# Fitting a nanobody to an ACT domain-containing protein

The chemical problem at this site is a surface of mixed character. The target, an ACT domain-containing protein from Coriobacteriia, sets hydrophobic side chains such as leucine and phenylalanine beside histidines and a tail rich in carboxylates. A binder has to cover greasy surface while providing partners for any polar groups it buries.

Target sequence: MIDQITVFLENKRGRIASLCRTLGDANINMAALSVADTTEYGIVRIICSDTDAAIAALDAGGYRAVKTKVMAIAVPHHPGGAADLLEKLDDLDVDIEYFYCFSTTDDLAVLALKISDPASAAEASWAIEKAGFHVFDQDEIE

Starting nanobody (VHH): QVQLQESGGGLVQAGGSLRLSCAASGNTRALKSIGWYRQAPGKEREFVAAIFSSGRTYYADSVKGRFTISRDNAKNTVYLQMNSLKPEDTAVYYCASILRSYWGQGTQVTVSS

Modelled complex:
Amino acid sequence: MIDQITVFLENKRGRIASLCRTLGDANINMAALSVADTTEYGIVRIICSDTDAAIAALDAGGYRAVKTKVMAIAVPHHPGGAADLLEKLDDLDVDIEYFYCFSTTDDLAVLALKISDPASAAEASWAIEKAGFHVFDQDEIE
Amino acid sequence: QVQLQESGGGLVQAGGSLRLSCAASGNTRALKSIGWYRQAPGKEREFVAAIFSSGRTYYADSVKGRFTISRDNAKNTVYLQMNSLKPEDTAVYYCASILRSYWGQGTQVTVSS
């Protein structure tokens, strides 16, 4: 499991750009940025190498930012790679809240996913590793 | 604060071998998951190989079967063994953390025909 930063935006107009500026001014590079929209607010999901520094910068900038534990899985960046992993995940009886994928290299991507129940997430992590996929821990992405 | 440093580059004839090393100063957790990248003049930096904490490895298609990435935990060093080198392998080689937040300074590999 790794730390994702979750930011809640009640008014999105201009706030995503200023959020990115806030992190940039703090010298924080984002590995991934995903935006989800609901009827009431926006949710920004961020992966970076220095989560504590990023949260401190966002808090100082007036943002509501929290850590969310997500599973991060290495996916070969070729046709069918993500499908292979998602098929294995379908074999597991777990409630996946959301996922997104980001590229780290031409030949490698990372799938970040949120399983609603922490016990199910731990079991799924173990099963995915046994299936031959690499599941990242926090120390690896620092 | 983490610093990565590559070594082992040089000039070699086609068909030859070199072994590159990537070492970390400071927090050695950065070596748990390491990627090698290369950049030839006028080209974009490209992925070469990665090794994860599980020992699982990934390779670019252009180097599969010729290059081997490995880790020596006792020495806190990641290696890239490059065999059957081709002139097309000529580049500056970089090691980096998996999220590419930390990069080495690079080591030049030149393969002459």
């Amino acid at each position: 499991m790794i730390d994702q930063i979750t930011v809640f935006l009640e008014n999105k107009r201009g706030r995503i750009a200023s959020l990115c500026r806030t992190l940039g001014d703090a010298n924080i590079n984002m590995a991934a940025l995903s935006v989800a929209d609901t009827t009431e607010y926006g949710i920004v999901r961020i992966i970076c190498s220095d989560t504590d520094a990023a949260i401190a910068a966002l808090d100082a900038g007036g943002y509501r930012a929290v850590k969310t534990k997500v599973m991060a899985i290495a996916v070969p960046h070729h046709p069918g790679g993500a499908a292979d992993l998602l098929e294995k995940l379908d074999d597991l009886d777990v409630d996946i809240e959301y996922f997104y994928c980001f590229s780290t290299t031409d030949d490698l991507a990372v799938l970040a996913l949120k399983i609603s129940d922490p016990a199910s997430a731990a079991e799924a992590s173990w099963a995915i590793e046994k299936a031959g996929f690499h599941v990242f821990d926090q120390d690896e992405i620092e | 604060q983490v610093q990565l440093q590559e070594s082992g580059g040089g000039l070699v004839q086609a068909g030859g071998s070199l072994r590159l090393s990537c070492a970390a100063s400071g927090n050695t957790r950065a070596l748990k998951s390491i990627g090698w990248y290369r950049q030839a003049p006028g080209k974009e930096r490209e992925f070469v190989a990665a090794i994860f904490s599980s020992g699982r490895t990934y390779y670019a298609d252009s180097v599969k079967g010729r290059f081997t990435i490995s880790r020596d935990n006792a020495k806190n060093t990641v290696y890239l063994q490059m065999n059957s080198l081709k002139p097309e392998d000529t580049a500056v080689y970089y090691c980096a953390s998996i999220l590419r937040s930390y990069w080495g300074q690079g080591t030049q590999v030149t393969v002459s025909s």

Every structure and binding effect described here is computed, and none is measured. Residues are numbered sequentially along each chain, without an antibody numbering scheme. All substitutions are in the nanobody, and each design is made from and compared with the template, the best design up to that point.

## 1. Ile98Trp, Arg100Thr, Ser101Gln

In CDR3, Ile98 rests on target Phe136, Arg100 hydrogen-bonds to the backbone of target Thr104, and Ser101 hydrogen-bonds to target Ser49. How does replacing all three change binding?

It erodes predicted binding, and no reliable complex emerges. A bulky indole or the loss of hydrogen bonds could be responsible, but this design cannot separate them.

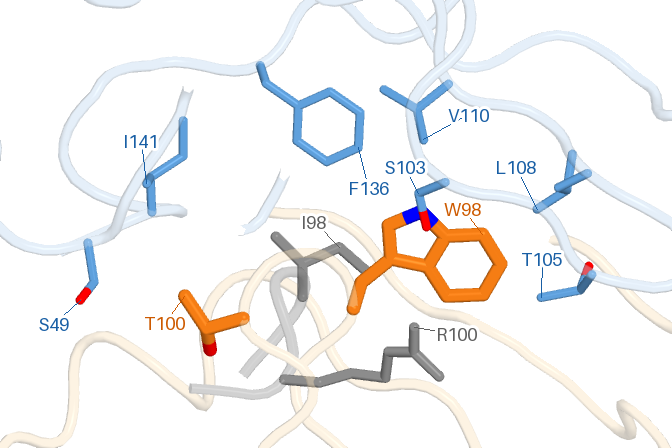
Ile98Trp and Arg100Thr near target Thr105, Leu108 and Phe136, with old side chains gray, new ones orange and target residues blue. Dashes in these pictures mark polar contacts in a single prediction; some don't hold up in repeat predictions, and the text doesn't count them.

## 2. Arg56Ile

Arg56 in CDR2 lies against target Gly132 and His134 and hydrogen-bonds to the Gly132 backbone. True or false: with isoleucine here, the nanobody binds less well than the template?

False; it is predicted to bind better, and this becomes the template. Ile56 gives up the hydrogen bond but touches target Gly132, Phe133 and His134, so a compact hydrocarbon probably suits this patch better than a long, charged chain. Elsewhere, Tyr58 gains a hydrogen bond to the target Ala74 backbone and Leu99 reaches target Phe102 and Val110, while Ser33 and Ser53 lose some contact with target Glu140.

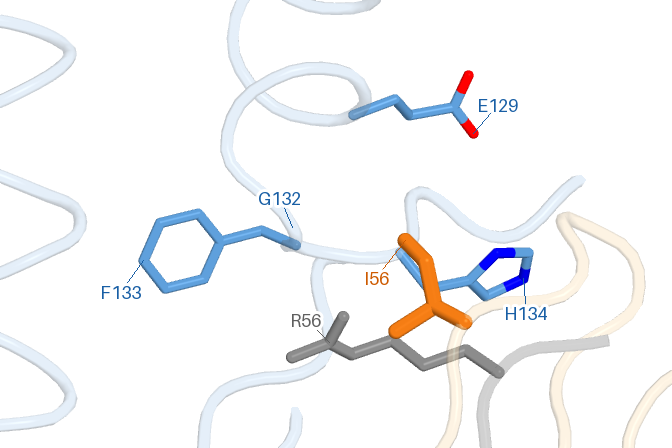
Arg56Ile beside target Glu129, Gly132, Phe133 and His134.

## 3. Ile56Leu, Leu99Gly, Tyr102Asp

Ile56 covers target Gly132 to His134. In CDR3, Leu99 touches target Phe102, Val110 and Ile141, and the nanobody's Tyr102 meets target Glu142. Is binding better after these substitutions?

No, it is predicted to be worse, with no dependable pose. Glycine removes a hydrophobic side chain and aspartate brings negative charge toward a glutamate, so the modest change at 56 need not be the cause.

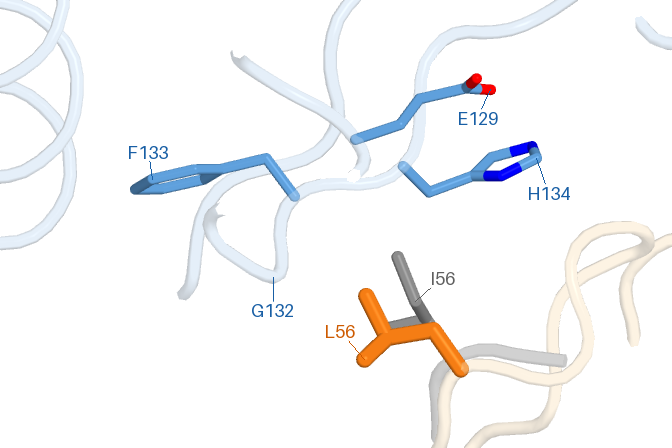
Ile56Leu beside target Gly132, Phe133 and His134.

## 4. Ala30Val

Ala30 in CDR1 makes no lasting contact with the target. What does valine do to binding?

It leaves predicted binding about as it is, and the template stays. Val30 also sits clear of the target, which probably explains the indifference. Tyr58 gains contact with target Ala74, while Arg29, Lys32 and Leu99 each lose a little contact.

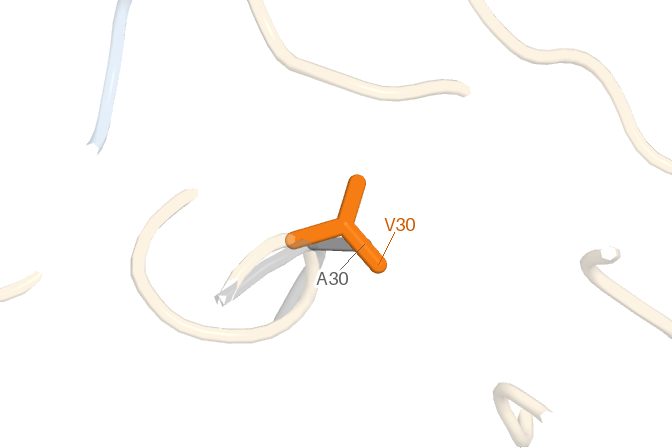
Ala30Val, with no target residue near enough to draw.

## 5. Lys32Tyr, Ser33His, Arg100Glu

In CDR1, Lys32 forms salt bridges with target Asp137 and Asp139, and Ser33 hydrogen-bonds to target Glu140. Arg100 bonds to the target Thr104 backbone. True or false: this design falls short of the template?

True; it is expected to bind less well, and its placement is uncertain. Removing two positive charges and adding a negative one may be unfavorable near the acidic tail, or histidine may fit poorly at 33. No single substitution can be blamed.

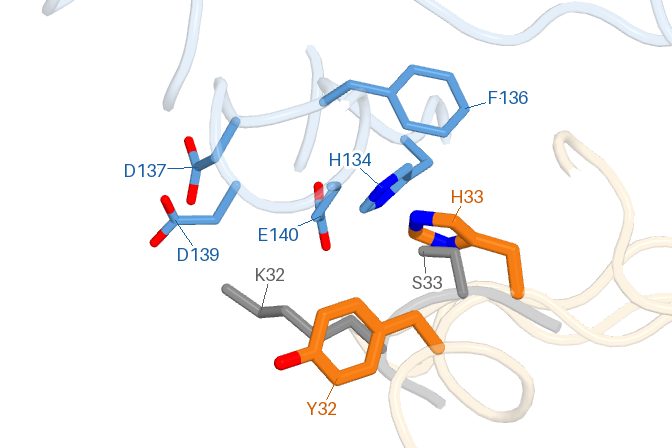
Ser33His and Lys32Tyr near target Asp137, Asp139 and Glu140.

## 6. Ile98Trp

Ile98 sits against target Leu108 and Phe136. Does tryptophan, on its own, improve binding?

No, predicted binding is far worse, and the model cannot settle on a complex. Both side chains are hydrophobic, so the likely problem is an indole too large for the space. This may also have contributed in design 1.

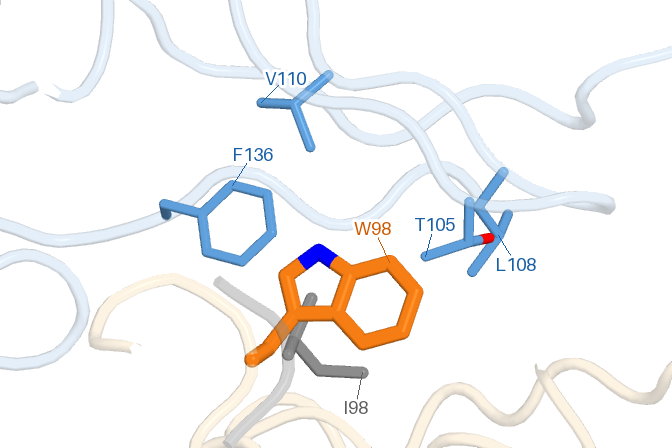
Ile98Trp among target Thr105, Leu108, Val110 and Phe136.

## 7. Phe52Leu, Ile56Gln, Ser101Ile

Phe52 in CDR2 contacts target Ala74, Leu108, His134 and Phe136. Ile56 covers target Gly132 to His134, and Ser101 only grazes target Ile141. How does binding respond to these substitutions?

Computed binding weakens, with no trustworthy pose. Losing the ring at 52 and making 56 polar could both loosen CDR2's hydrophobic contact, although neither is isolated here.

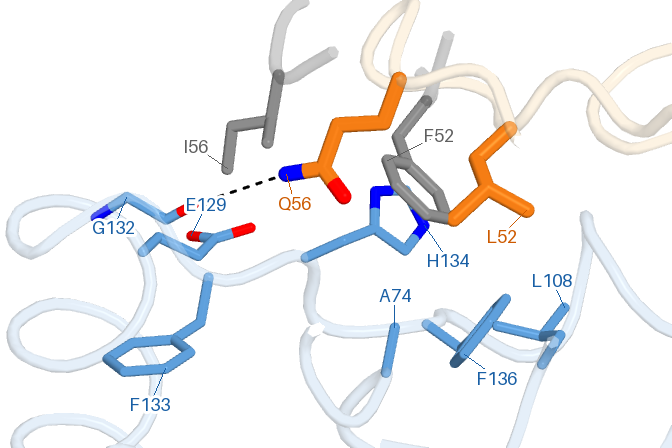
Phe52Leu and Ile56Gln near target Ala74, Leu108, His134 and Phe136.

## 8. Arg29His, Ser53Lys, Leu99Asp

Arg29 in CDR1 pairs with target Asp139 and Glu142, and Ser53 in CDR2 hydrogen-bonds to target Glu140. Leu99 touches target Phe102, Val110 and Ile141. True or false: binding suffers with these replacements?

True; it is predicted to be much weaker, and no convincing complex forms. A carboxylate at 99 would be costly to bury among hydrophobic groups. Lysine complements Glu140 in charge but may be too long for the serine's place.

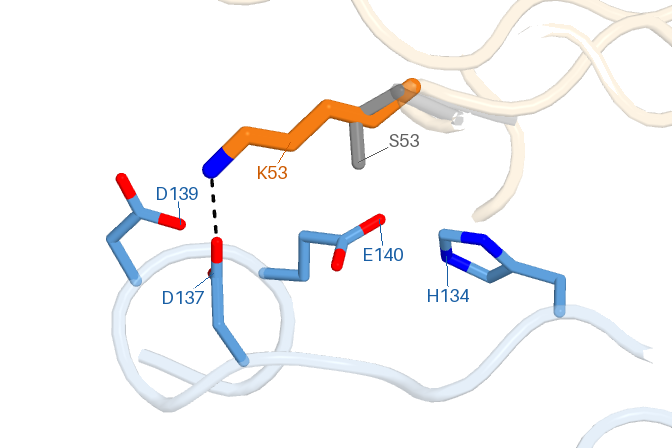
Ser53Lys near target His134, Asp137, Asp139 and Glu140.

## 9. Ser53Tyr, Ile98Val, Ser101Met

Ser53 bonds to target Glu140, Ile98 touches target Leu108 and Phe136, and Ser101 brushes target Ile141. Is binding better with these substitutions, or not?

It is not. Predicted binding is worse and the pose is unresolved. Tyrosine may crowd the space beside Glu140, and valine may underfill position 98, but their effects are entangled with that of the methionine.

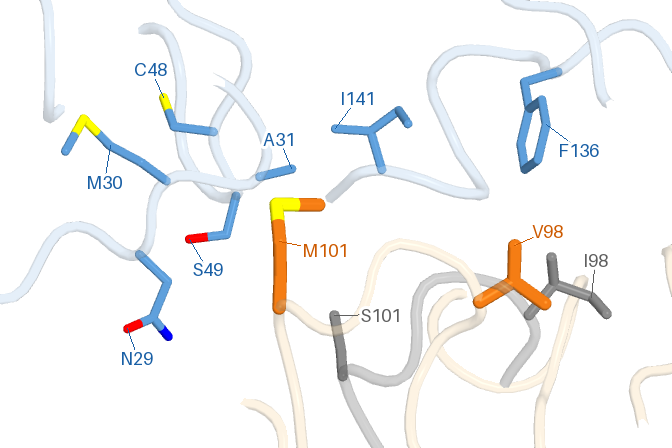
Ile98Val and Ser101Met near target Ala31, Ser49, Phe136 and Ile141.

## 10. Ser54Arg, Leu99Arg, Tyr102Arg

Ser54 in CDR2 hydrogen-bonds to target His134. Leu99 lies on target Phe102, Val110 and Ile141, and the nanobody's Tyr102 touches target Glu142. What do three arginines do to binding?

They erode it severely in the prediction, leaving no credible pose. Although the target's tail is acidic, Arg99 would face hydrophobic groups and Arg54 would replace a small hydrogen-bonding residue. Complementary overall charge seems unable to make up for poor local fit.

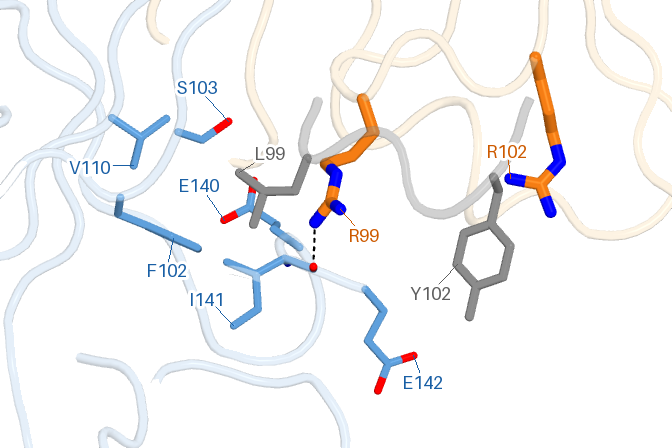
Leu99Arg and Tyr102Arg near target Phe102, Val110, Ile141 and Glu142.

## 11. Arg29Asn, Ser53Asp, Ile98Val

Arg29 forms salt bridges with target Asp139 and Glu142, Ser53 bonds to target Glu140, and Ile98 meets target Leu108 and Phe136. True or false: this design binds less well than the template?

True, according to the prediction, which offers no firm placement. Asp53 may repel Glu140, and Asn29 cannot form salt bridges. Ile98Val recurs from design 9, again in company, so its own effect remains unknown.

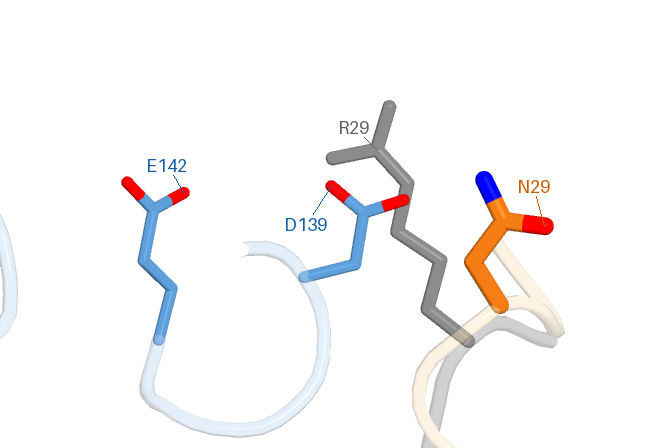
Arg29Asn beside target Asp139 and Glu142.

## 12. Thr28Ile, Ser33Asn, Gly55Asp

Thr28 in CDR1 and Gly55 in CDR2 have no consistent target partners, while Ser33 hydrogen-bonds to target Glu140. Does binding improve with these substitutions?

Yes, it is predicted to be better, and all three enter the template. Asn33 keeps the Glu140 bond and also touches target Phe136, whereas Ile28 and Asp55 stay off the target. Arg100 gains hydrogen bonds to the backbone of target Asp139 and Glu142, while Arg29 and Lys32 lose some contact with the tail. Asparagine's extra reach is a plausible contributor, but it is not tested alone.

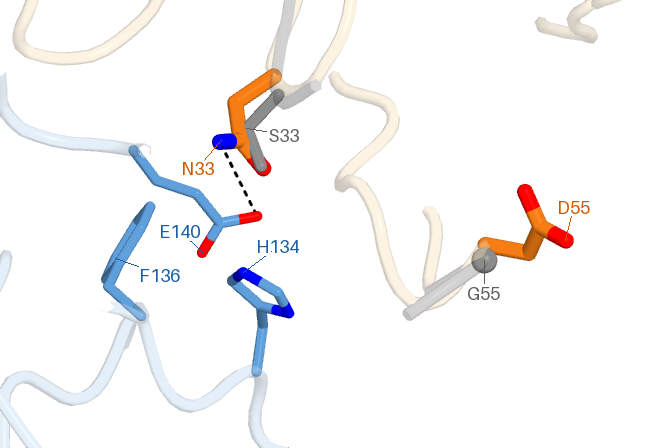
Ser33Asn and Gly55Asp, shown with target His134, Phe136 and Glu140.

## 13. Ser54Thr, Ile56Leu, Leu99Glu

Ser54 bonds to target His134, Ile56 covers target Gly132 to His134, and Leu99 now rests on target Val110 and Phe136. How do these substitutions affect binding?

Predicted binding drops sharply, and no clear pose is found. The CDR2 changes are chemically mild, making the charge at 99 the main suspect, as in designs 8 and 10. Still, each of those designs also changes other contacts.

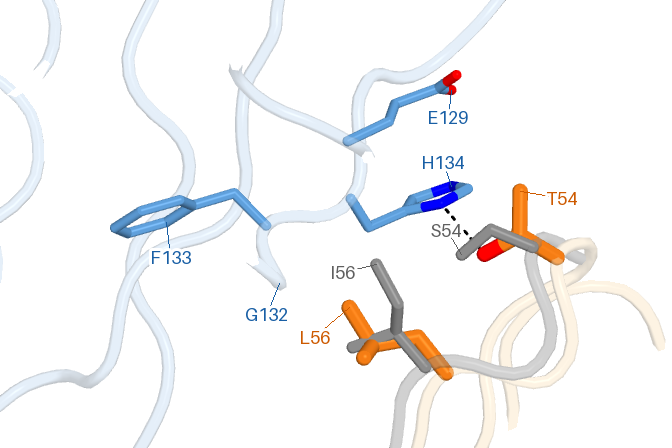
Ile56Leu and Ser54Thr beside target Gly132, Phe133 and His134.

## 14. Phe52Gln

Phe52 nestles among target Ala74, Leu108, His134 and Phe136. True or false: glutamine here binds less well than the template's phenylalanine?

True; modelled binding is far worse, without a reliable complex. This single substitution shows the position's importance. A flexible, polar amide probably cannot replace a flat ring against these largely nonpolar neighbors.

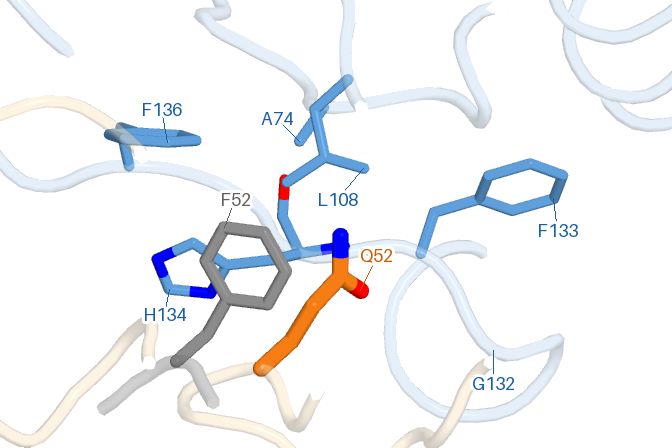
Phe52Gln among target Ala74, Leu108, His134 and Phe136.

## 15. Tyr58Gly

Tyr58 in CDR2 lies against target Pro76 and Leu108 and hydrogen-bonds to the target Gly132 backbone. Is binding better with glycine, or not?

It is predicted to be much worse, and the nanobody has no well-defined position. Glycine removes both ring and hydroxyl and may also loosen the backbone. Any of these could account for the loss.

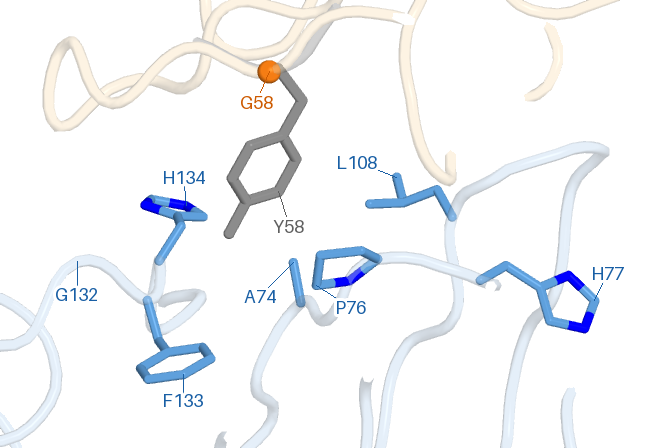
Tyr58Gly near target Ala74, Pro76, Leu108 and Gly132.

## 16. Lys32Tyr

In the current template, Lys32 forms a salt bridge with target Asp139. How does tyrosine change binding?

It boosts predicted binding, and Tyr32 is carried forward. The tyrosine makes no persistent target contact, though Leu99 regains target Ile141. These contacts do not readily explain the gain, but the salt bridge appears dispensable. The same substitution appears in design 5, with different companions and an earlier template, which shows how little a combination reveals about each member.

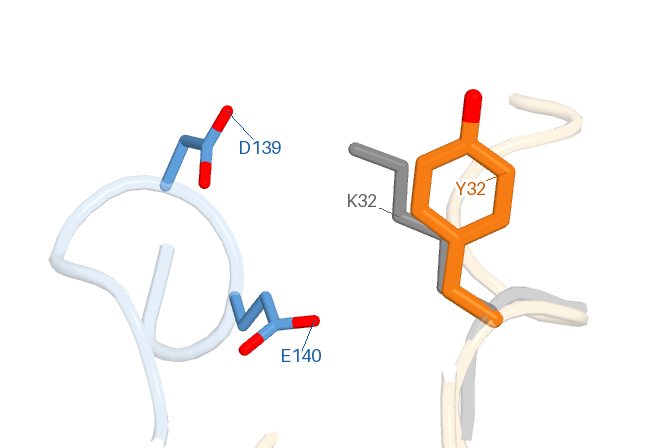
Lys32Tyr near target Asp139 and Glu140.

## 17. Phe52Gln, Tyr58Met, Leu99Trp

Phe52 touches target Ala74, Leu108, His134 and Phe136. Tyr58 lies along target Ala74 to Pro76 and Leu108, bonding to the Ala74 and Gly132 backbone. Leu99 contacts target Phe102, Val110, Phe136 and Ile141. True or false: replacing them weakens binding?

True; predicted binding is far poorer, with no secure pose. Phe52Gln is very damaging alone in design 14, so little can be concluded about Met58 or Trp99.

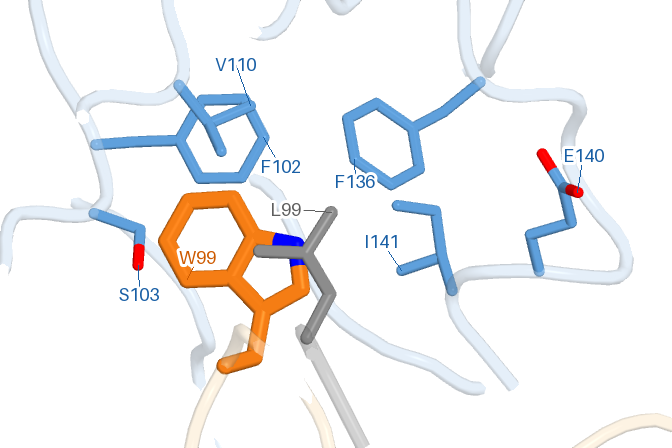
Leu99Trp laid onto the earlier design's pose, near target Phe102, Val110, Phe136 and Ile141.

## 18. Tyr32Asp, Arg100Lys, Ser101Gly

Tyr32 and Ser101 have no regular target contacts. Arg100 touches target Glu142 and hydrogen-bonds to the backbone of target Asp139 and Glu142. Is binding better after these substitutions?

Yes, it is predicted to improve, and all three are kept. Lys100 retains the Glu142 backbone bond and lies against target Glu140, while Asp32 and Gly101 remain off the target. Ile56 reaches target Glu129, and Tyr58 loses its Gly132 bond. In the framework, Tyr37 shifts from target Thr105 to Asp106, and Phe47 trades target Asp107 for His77. Glycine may let CDR3 settle differently, but the credit cannot be divided.

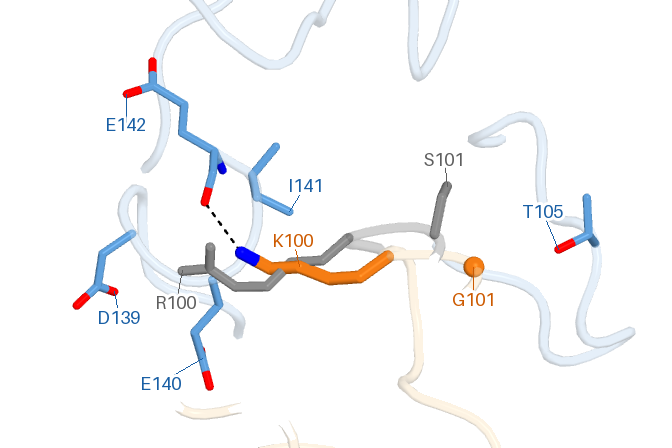
Arg100Lys and Ser101Gly near target Asp139, Glu140, Ile141 and Glu142.

## What this target wants from a binder

Design 18 is the best overall, with a confidently modelled interface and predicted binding far better than the start. Relative to the starting nanobody, it carries Thr28Ile, Lys32Asp, Ser33Asn, Gly55Asp, Arg56Ile, Arg100Lys and Ser101Gly.

Final sequence: QVQLQESGGGLVQAGGSLRLSCAASGNIRALDNIGWYRQAPGKEREFVAAIFSSDITYYADSVKGRFTISRDNAKNTVYLQMNSLKPEDTAVYYCASILKGYWGQGTQVTVSS

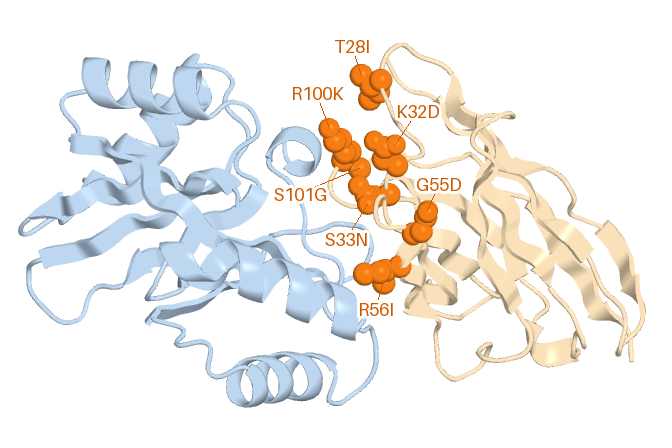
The final complex, with the target pale blue, the nanobody pale orange and side chains that differ from the start as orange spheres.

The predictions favor a hydrophobic center built around target Leu108 and Phe136. Single substitutions support Phe52 and Tyr58 as aromatic anchors, isoleucine over tryptophan at 98, and isoleucine over arginine at 56, against target Gly132 to His134. Leu99, facing target Phe102, Val110 and Phe136, also seems worth keeping, although that evidence comes only from combinations.

Around this center, the favored design uses small, neutral hydrogen-bonding groups: Asn33 and Ser53 for target Glu140, and Ser54 for target His134. Lys100 reaches the end of the acidic tail, and framework Tyr37, Phe47 and Trp103 extend the contact over target His77, Asp106 and Leu108. Positions 28, 30, 32, 55 and 101 end up off the interface and appear to allow more freedom.

The predictions argue against removing the side chain at 58, making 52 polar or crowding 98, and less directly against charge at 99 or bulk or charge at 53. They give little support to adding positive charge merely because the target's tail is acidic.